User: How does an antibody grip a small, acidic protein whose surface mixes greasy side chains with carboxylates, hydroxyls and exposed loop backbone? My target is a bacterial carrier domain-containing protein, and my binder is an Fv.

Target: MSLEKNIAEVFALPESAVVDGLALSDIPAWDSLAHMMLIVRLEETYQIQFSGDEIADLRSVGDIRATLQGHGASV

Starting Fv: VH: EVQLVQSGAEVKKPGASVKVSCKASGYTFTSDVMHWVRQAPGQGLEWIGYIITDANYPTYRRKFQGRVTMTADTSTSTVYMELSSLRSEDTAVYYCARRNSSLQGGGFYYWGQGTLVTVSS VL: DVQVTQSPSSLSASVGDRVTITCRSSQSVGEVLGIKGLSWYLHKPGKAPQLLIYEASKRVSGVPDRFSGSGSGTDFTLTISSLQPEDFATYYCQQKQSEVITFGQGTKVEIK

This is the structural model for those sequences.
Amino acid sequence: MSLEKNIAEVFALPESAVVDGLALSDIPAWDSLAHMMLIVRLEETYQIQFSGDEIADLRSVGDIRATLQGHGASV
Amino acid sequence: EVQLVQSGAEVKKPGASVKVSCKASGYTFTSDVMHWVRQAPGQGLEWIGYIITDANYPTYRRKFQGRVTMTADTSTSTVYMELSSLRSEDTAVYYCARRNSSLQGGGFYYWGQGTLVTVSS
Amino acid sequence: DVQVTQSPSSLSASVGDRVTITCRSSQSVGEVLGIKGLSWYLHKPGKAPQLLIYEASKRVSGVPDRFSGSGSGTDFTLTISSLQPEDFATYYCQQKQSEVITFGQGTKVEIK
Repeated sequence: MSLEKNIAEVFALPESAVVDGLALSDIPAWDSLAHMMLIVRLEETYQIQFSGDEIADLRSVGDIRATLQGHGASV
Repeated sequence: EVQLVQSGAEVKKPGASVKVSCKASGYTFTSDVMHWVRQAPGQGLEWIGYIITDANYPTYRRKFQGRVTMTADTSTSTVYMELSSLRSEDTAVYYCARRNSSLQGGGFYYWGQGTLVTVSS
Repeated sequence: DVQVTQSPSSLSASVGDRVTITCRSSQSVGEVLGIKGLSWYLHKPGKAPQLLIYEASKRVSGVPDRFSGSGSGTDFTLTISSLQPEDFATYYCQQKQSEVITFGQGTKVEIK
């Protein structure tokens, strides 16, 4: 399952709406629960652990991709 | 500087449609979420919905589903909101609005100047 | 659906008065990493609304420090510590819960 599809499912968006420039805070369904659900899903999918600083610093879809790539994920 | 410039005032009859435009400048229009808000005379602000401009993907408040259509044209940096089957209670000032992505919490920092739509027989 | 109620609906005040407006939501305001989805606006006829407070308590740059916001959960407050002539306007709170944006019905602050 692609990164875009994982993000789209958590936020109830179509996959085509998930683009790197999309700020998380602009996503209307974004809240604490959805944010933590996303983190858990990505950690399980990519077999990584985000640091607390990484979780706090994610601001866009592009940030998520770059952070996963920094953990060695193929995204 | 960020600017949102809306189309001019409209006068419509009940049952007609109106299409309001909002032209954006001073920022990267793609990968943005544009909201629409209206205010009827003597009433408060009412959120209508939003469009994700890159995806041309709108979401509407349930009250407006079936009567509102939002679209975006990235080549002209313009968002459109069309409201159909107009009634007198749709008389309002319609605003496009967006967040400043540096501010958190869902508040709209940037607003268009508003477009008065008058529905009268 | 979330209901957001402001109190009072209107008030009369004099320049220099302390004004307090409350915003009550039927559901807790959404938070992400402690970021509250509650905002306050000033609105004057013929002008677009002006964002005053974001994240429940943070002033937008350039907003005078006489404006302050507080609260959490379902109950929020906007305070104007010393009302000025330019502050006579209608004030709205805005709540974000998931994808839904809801405005309060407004509080009109009028000159006494």

Advisor: It has to cover nonpolar surface while finding partners for the polar groups it takes out of water. Every structure and binding effect discussed here is computed, not measured.

Binder residues carry VH or VL, unprefixed residues are the target's, and numbering is sequential along each chain. Each mutant is made from and compared with the best design so far, called the template.

User: Summarise the binding consequence of VH S31I, Y50F and I52R with VL K96P.

Advisor: Reduced binding is predicted. In the template, VH S31 rests against target G21, VH Y50 against P28, and VH I52 grazes L13 and A17. VL K96 hydrogen-bonds to the backbone of P28 and W30, which proline cannot do. The mutant cannot be placed reliably, however, so the cause is uncertain.

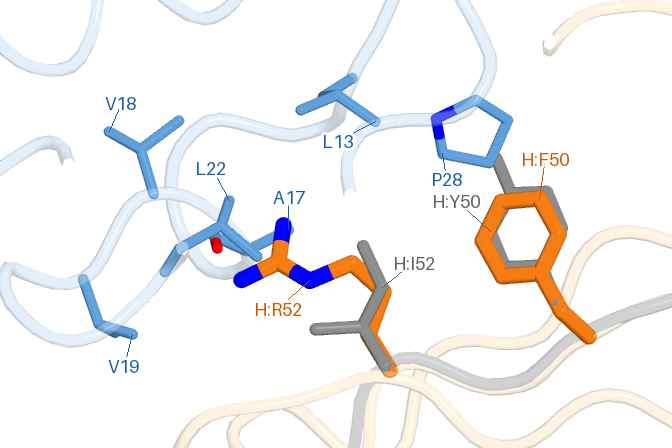
VH I52R and Y50F are laid onto the template's pose near target L13, A17, L22 and P28, with old side chains gray, new ones orange and target residues blue. Dashes in these pictures mark polar contacts in a single prediction; the discussion ignores those that don't recur across predictions.

User: Does VH S101H with VL E31I undermine what the template already does well?

Advisor: Yes, it undermines predicted binding. VH S101 lightly touches A23, S25 and D26, while VL E31 makes backbone hydrogen bonds with S32. A bulky histidine or branched isoleucine might disturb these loops, but there is no dependable mutant structure to check.

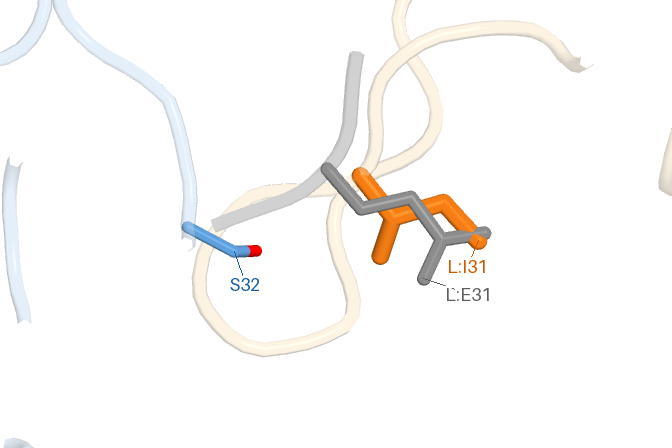
VL E31I is shown beside target S32.

User: Would VH D54N be considered an affinity-maturing change?

Advisor: Yes, predicted affinity improves, and this becomes the template. The aspartate lies against V19, whereas the asparagine hydrogen-bonds to the backbone of S16. An amide of similar size adds a donor and removes a negative charge, both plausibly welcome on an acidic target.

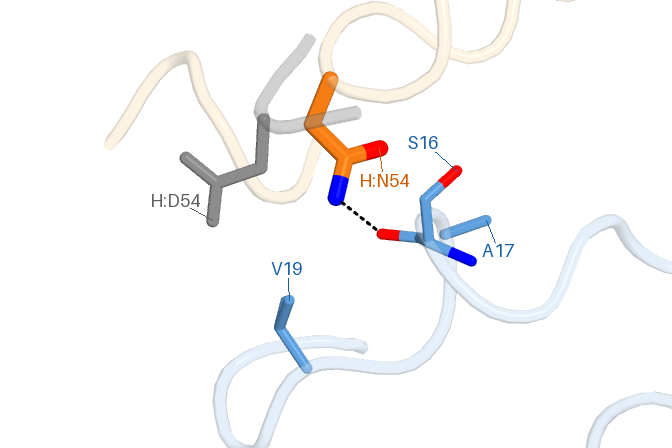
VH D54N is shown with target S16, A17 and V19.

User: What consequence do VH I52S and N54W with VL S98L and E99V have?

Advisor: Modelled binding becomes much weaker. Tryptophan replaces the amide that bonds to S16, and serine shrinks the side chain near L13 and A17. Both VL changes border P28, which VL E99 holds through a backbone hydrogen bond and packing. The new contacts are unresolved, and no single change can be blamed.

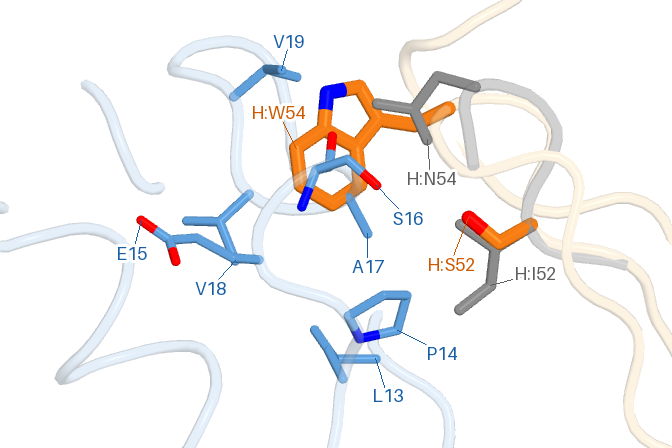
VH N54W and I52S are laid onto the template's pose near target L13, S16, A17 and V19.

User: Claim: the VL E99R mutant and the template bind about equally. True or false?

Advisor: True, as predicted, so the template stays. Arginine keeps the backbone-to-backbone hydrogen bond and packing with P28, and adds contact with A29. Tolerance of a charge reversal suggests that this CDR-L3 contact depends little on charge.

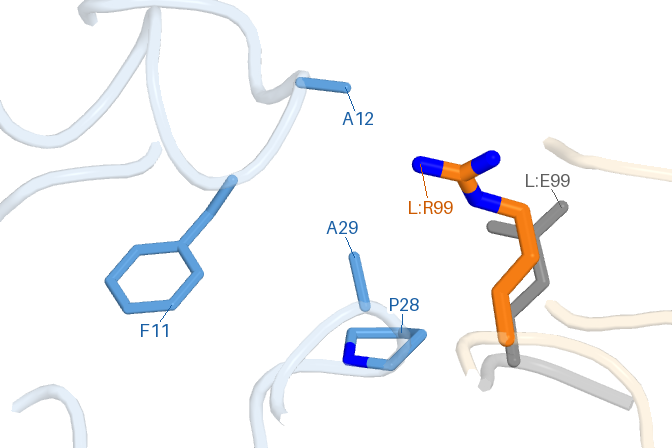
VL E99R is shown with target F11, A12, P28 and A29.

User: Is the mutant with VL V32I and G37F worth synthesizing for tighter binding?

Advisor: Likely yes: it is predicted to bind better and becomes the template. VL V32, which only grazes S32 in the preceding template, becomes an isoleucine nestled against W30, D31, S32 and H35. VL G37 has no steady contact, while phenylalanine reaches L24 and S25. Fuller packing by CDR-L1 probably helps, though neither change is tested alone.

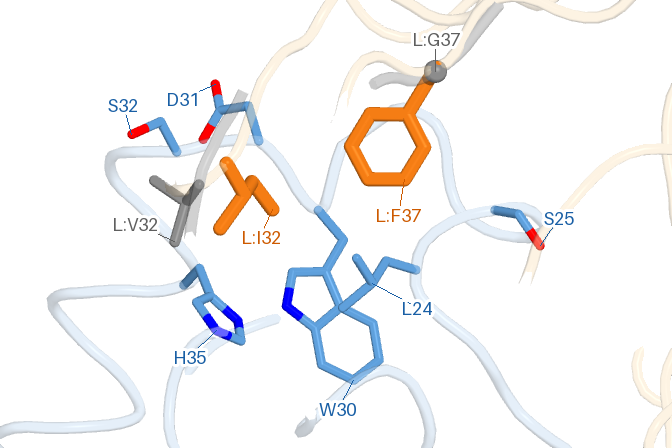
VL V32I and G37F are shown near target L24, S25, W30 and H35, with the old binder laid onto the new pose.

User: Summarise what VH S31G, Y57R and G105S do to binding.

Advisor: Greatly reduced binding is predicted. The template's VH S31 shares a backbone hydrogen bond with G21, VH Y57 covers L13 and P14, and VH G105 skims S25 and R59. Arginine may suit that nonpolar leucine and proline poorly, but the mutant's placement is too uncertain to tell.

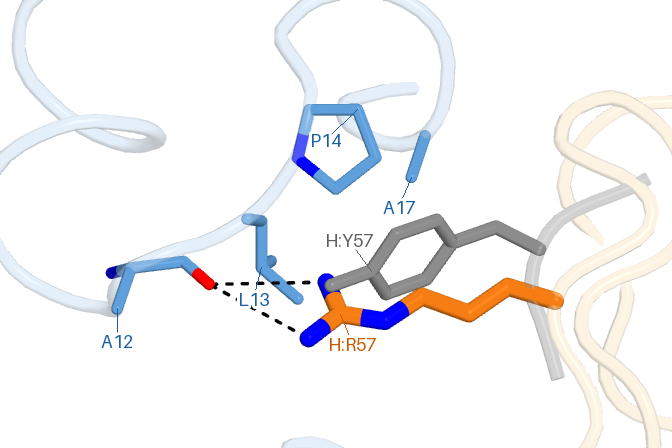
VH Y57R is shown with target A12, L13, P14 and A17.

User: Does VH G105W with VL V100Y and I101S undermine the template?

Advisor: Yes, computed binding falls. Tryptophan turns a glancing contact into packing against S25, W30, L58 and R59. However, both VL positions lose touch with P28, as does the packing from VL K96, and VH V33 leaves D26 while VH Y50 gains it. The losses around P28 may outweigh the new surface.

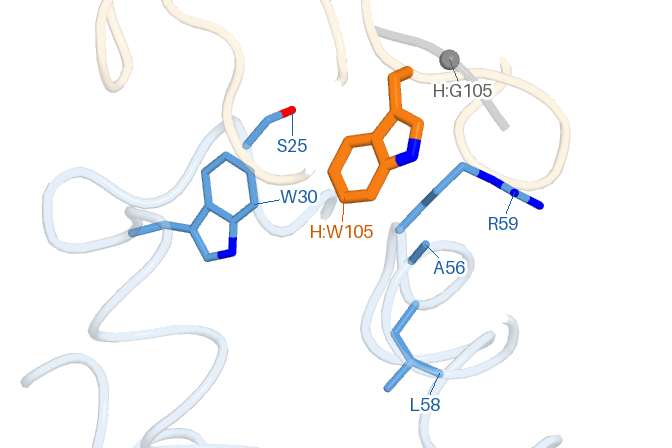
VH G105W is shown with target S25, W30, L58 and R59.

User: Would VH Y57R and R99I with VL I35L and F37R mature affinity?

Advisor: No, they sharply erode predicted affinity. They remove the aromatic rings against L13, P14, L24 and S25, along with the VH R99 charge that pairs with D26. VL I35 only brushes A56 and R59. Any of these changes could matter, and no trustworthy pose emerges.

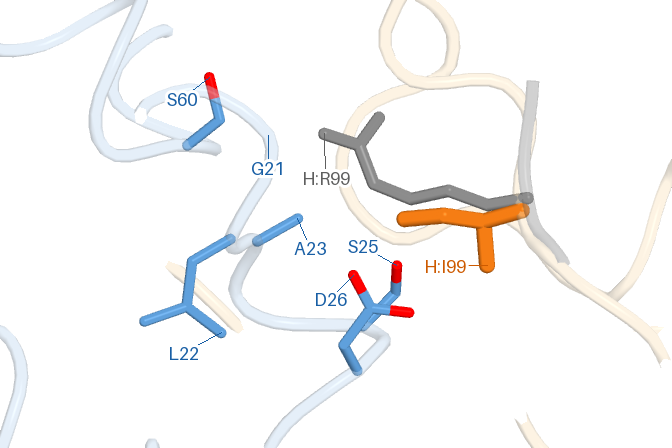
VH R99I is laid onto the template's pose near target G21, A23, S25 and D26.

User: What happens to binding with VH A55N and Y57V plus VL I32H and F37Q?

Advisor: It is expected to become much weaker. Polar groups replace nonpolar ones against A17, W30 and L24, and valine offers L13 and P14 less surface than tyrosine. Lost hydrophobic packing is a reasonable inference, although the mutant's contacts cannot be assigned.

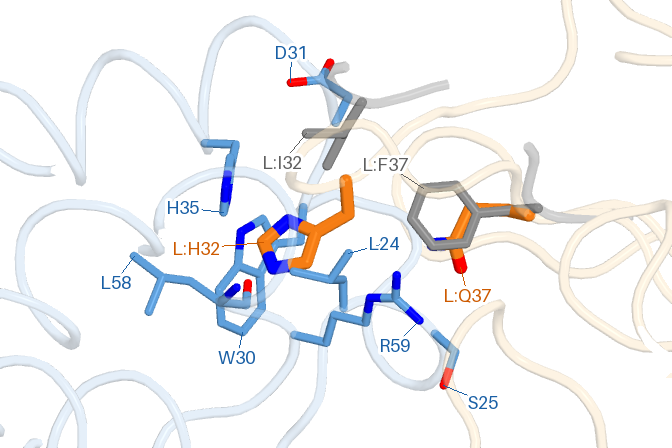
VL I32H and F37Q are laid onto the template's pose near target L24, S25, W30 and H35.

User: Claim: VH I52T and G106N with VL V100I leave binding about equal. True or false?

Advisor: False; the mutant is predicted to bind far worse. VH I52 sits against A17 and L22, whereas VH G106 and VL V100 only skim S25 and P28, respectively. The smaller, polar threonine is a natural suspect, but with three changes and no settled pose, that remains a guess.

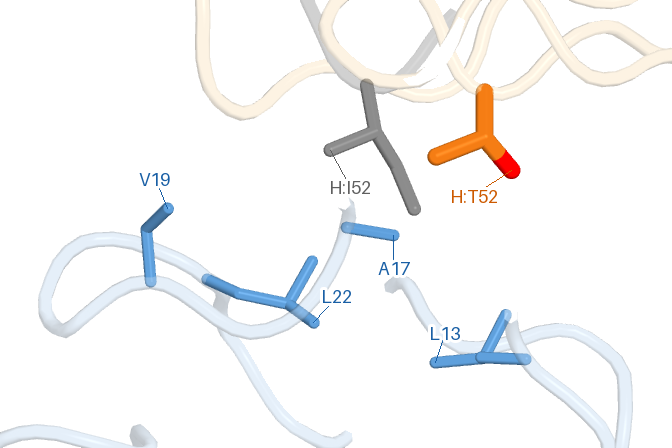
VH I52T is shown with target L13, A17, V19 and L22.

User: For tighter binding, is VH I52M with VL E31T and K96N worth making?

Advisor: Likely yes: modelled binding improves, and all three changes enter the template. Flexible methionine keeps A17 and L22 and also reaches L13 and I27. VL T31 grazes S32 as the glutamate does. VL N96 gives up lysine's packing and its hydrogen bonds to the backbone of L24, I27 and W30. Elsewhere, VH Q104 and VH G105 gain hydrogen bonds to S25, and VH Y57 gains one to the A12 backbone, so the benefit may be spread across the interface.

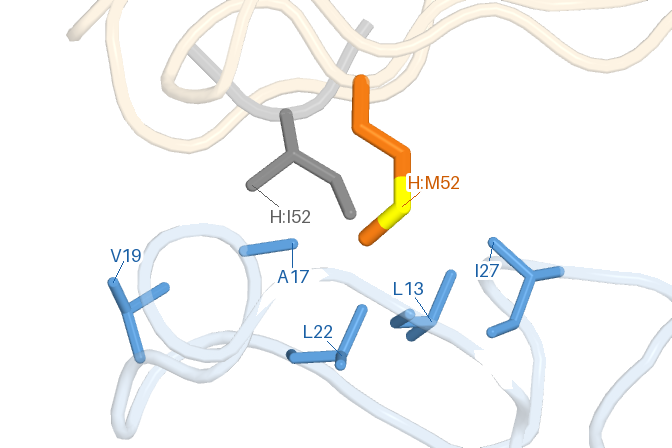
VH I52M is shown with target L13, A17, L22 and I27.

User: Summarise the effect of VH M52L, N54S and R99S with VL I32V.

Advisor: Predicted binding is greatly reduced. Leucine misses L22 and I27, VH S54 touches V19 instead of bonding to S16, and valine loses S32. VH S99 hydrogen-bonds to D26 but cannot form arginine's salt bridge, and CDR-H3 loses hydrogen bonds to S25. The shorter side chains seem to loosen several contacts together.

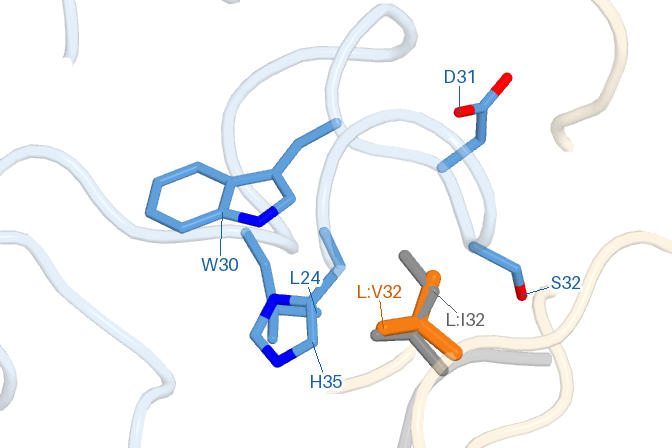
VL I32V is shown with target L24, D31, S32 and H35.

User: Does VH R99I with VL F37I undermine the template's strengths?

Advisor: Yes, severely, according to the prediction. VH R99 bonds to the S25 backbone and pairs with D26, and an isoleucine side chain can do neither. The VL change removes the ring lying against L24 and S25. No reliable arrangement is found, and the two effects cannot be separated.

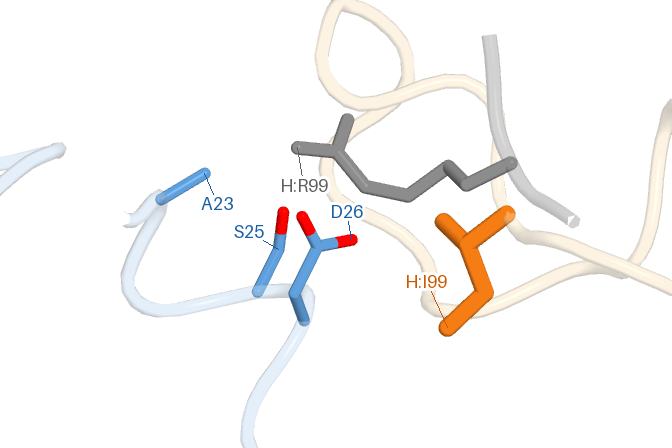
VH R99I is shown with target A23, S25 and D26.

User: Would VH Q104L and G107F with VL N96K count as affinity maturation?

Advisor: No, computed affinity erodes. Leucine trades glutamine's hydrogen bond to S25 for contact with R59, and VH F107, like the glycine, finds no steady partner. Lysine bonds to the S25 backbone. Meanwhile VH Y50 moves from I27 and P28 to D26, and VH M52 loses L22, which may contribute.

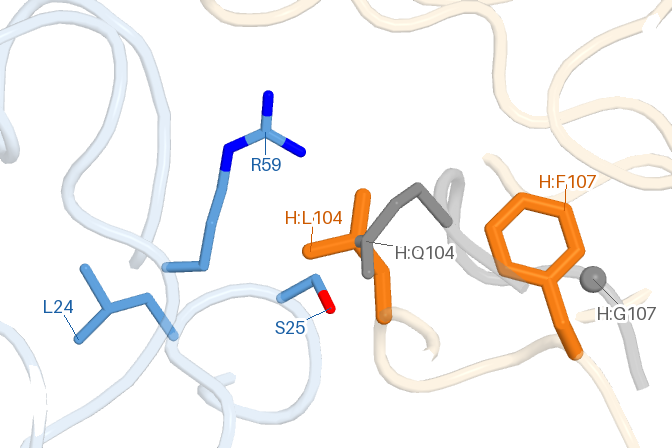
VH Q104L and G107F are shown with target L24, S25 and R59.

User: What consequence does VH Q104L have alone?

Advisor: Predicted binding becomes much weaker. The hydrogen bond to S25 disappears, and leucine merely brushes L24. VH R99 also loses its bond to the S25 backbone. In this setting, leucine apparently sacrifices polar contacts with little packing in return.

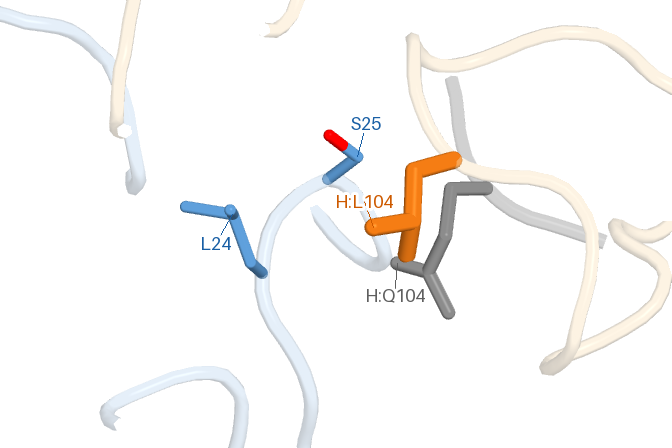
VH Q104L is shown with target L24 and S25.

User: Claim: VL N96K alone binds about as well as the template. True or false?

Advisor: False; it is modelled to bind far worse. Where asparagine has no steady contact, lysine bonds to the backbone of P28 and W30. Yet VH Q104 and VH G105 lose their bonds to S25, and VH Y50 leaves I27. Despite some gains elsewhere, lysine seems to favor a poorer overall fit.

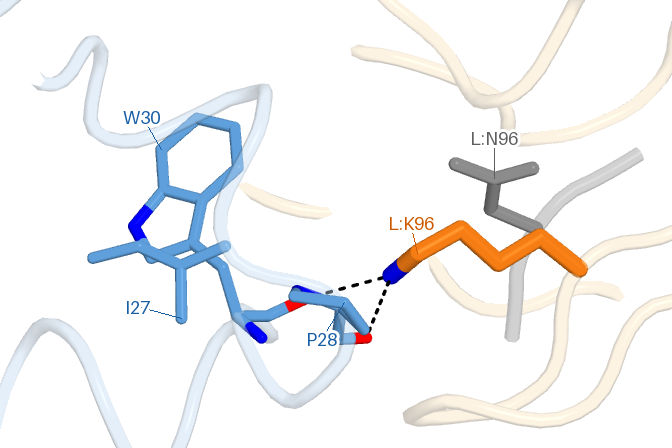
VL N96K is shown with target I27, P28 and W30.

User: Is the mutant with VH D32P and Q104L plus VL E99A and I101Y worth synthesizing for tighter binding?

Advisor: Likely yes: predicted binding improves, making it the template. The pose shifts, and proline meets V19, G21 and L22, where aspartate has no steady contact. VH L104 now fits against L24, S25, W30 and R59, with a backbone hydrogen bond to S25. The VL positions exchange packing on A29 and P28 for faint contacts, and VH N54 loses its bond to S16. Since the leucine is harmful alone, its fit probably depends on the accompanying changes and the shifted pose.

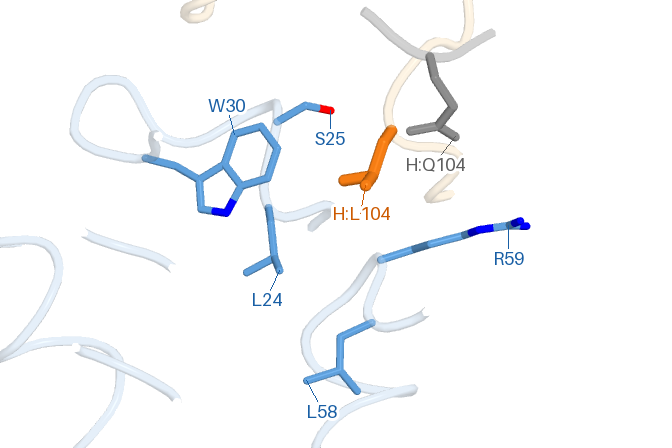
VH Q104L is shown with target L24, S25, W30 and R59.

User: Which design is best overall?

Advisor: This latest template, which has a confidently modelled interface and is predicted to bind far better than the start. It carries VH D32P, I52M, D54N and Q104L, with VL E31T, V32I, G37F, K96N, E99A and I101Y.

Final Fv: VH: EVQLVQSGAEVKKPGASVKVSCKASGYTFTSPVMHWVRQAPGQGLEWIGYIMTNANYPTYRRKFQGRVTMTADTSTSTVYMELSSLRSEDTAVYYCARRNSSLLGGGFYYWGQGTLVTVSS VL: DVQVTQSPSSLSASVGDRVTITCRSSQSVGTILGIKFLSWYLHKPGKAPQLLIYEASKRVSGVPDRFSGSGSGTDFTLTISSLQPEDFATYYCQQNQSAVYTFGQGTKVEIK

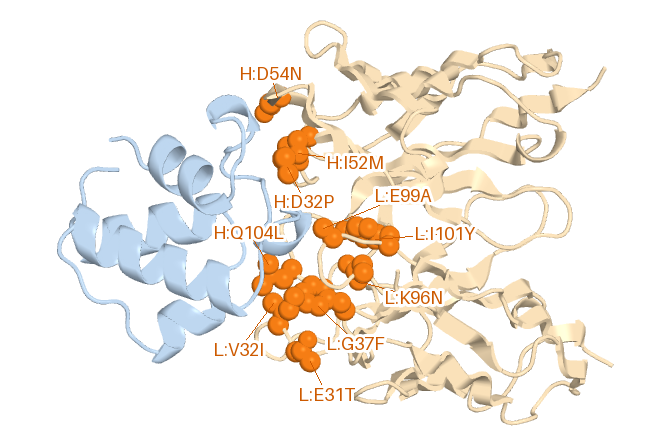
The whole final complex is shown with the target pale blue, the binder pale orange and side chains that differ from the start as orange spheres.

User: What does this target want from a binder?

Advisor: The predictions favor a polar center flanked by nonpolar packing. At the center, VH R99 supplies a positive charge for D26 and a hydrogen bond to S25, while VH S31 and VH Y50 also bond to D26.

On one flank, the surface from L13 to L22 suits flexible VH M52, aromatic VH Y57 and compact VH P32 and VH A55, with neutral VH N54 preferred to aspartate. On the other, the surface around S25, W30 and H35 suits hydrophobic VL I32, VL L33 and VL F37. VH L104 joins them, but appears in an improved design only alongside its companion changes; otherwise glutamine is favored.

The predictions argue against restoring lysine at VL 96, despite its hydrogen bonds. They also disfavor removing VH R99, replacing the rings of VH Y57 and VL F37, or making the flanks smaller or more polar, though that evidence comes from combined changes.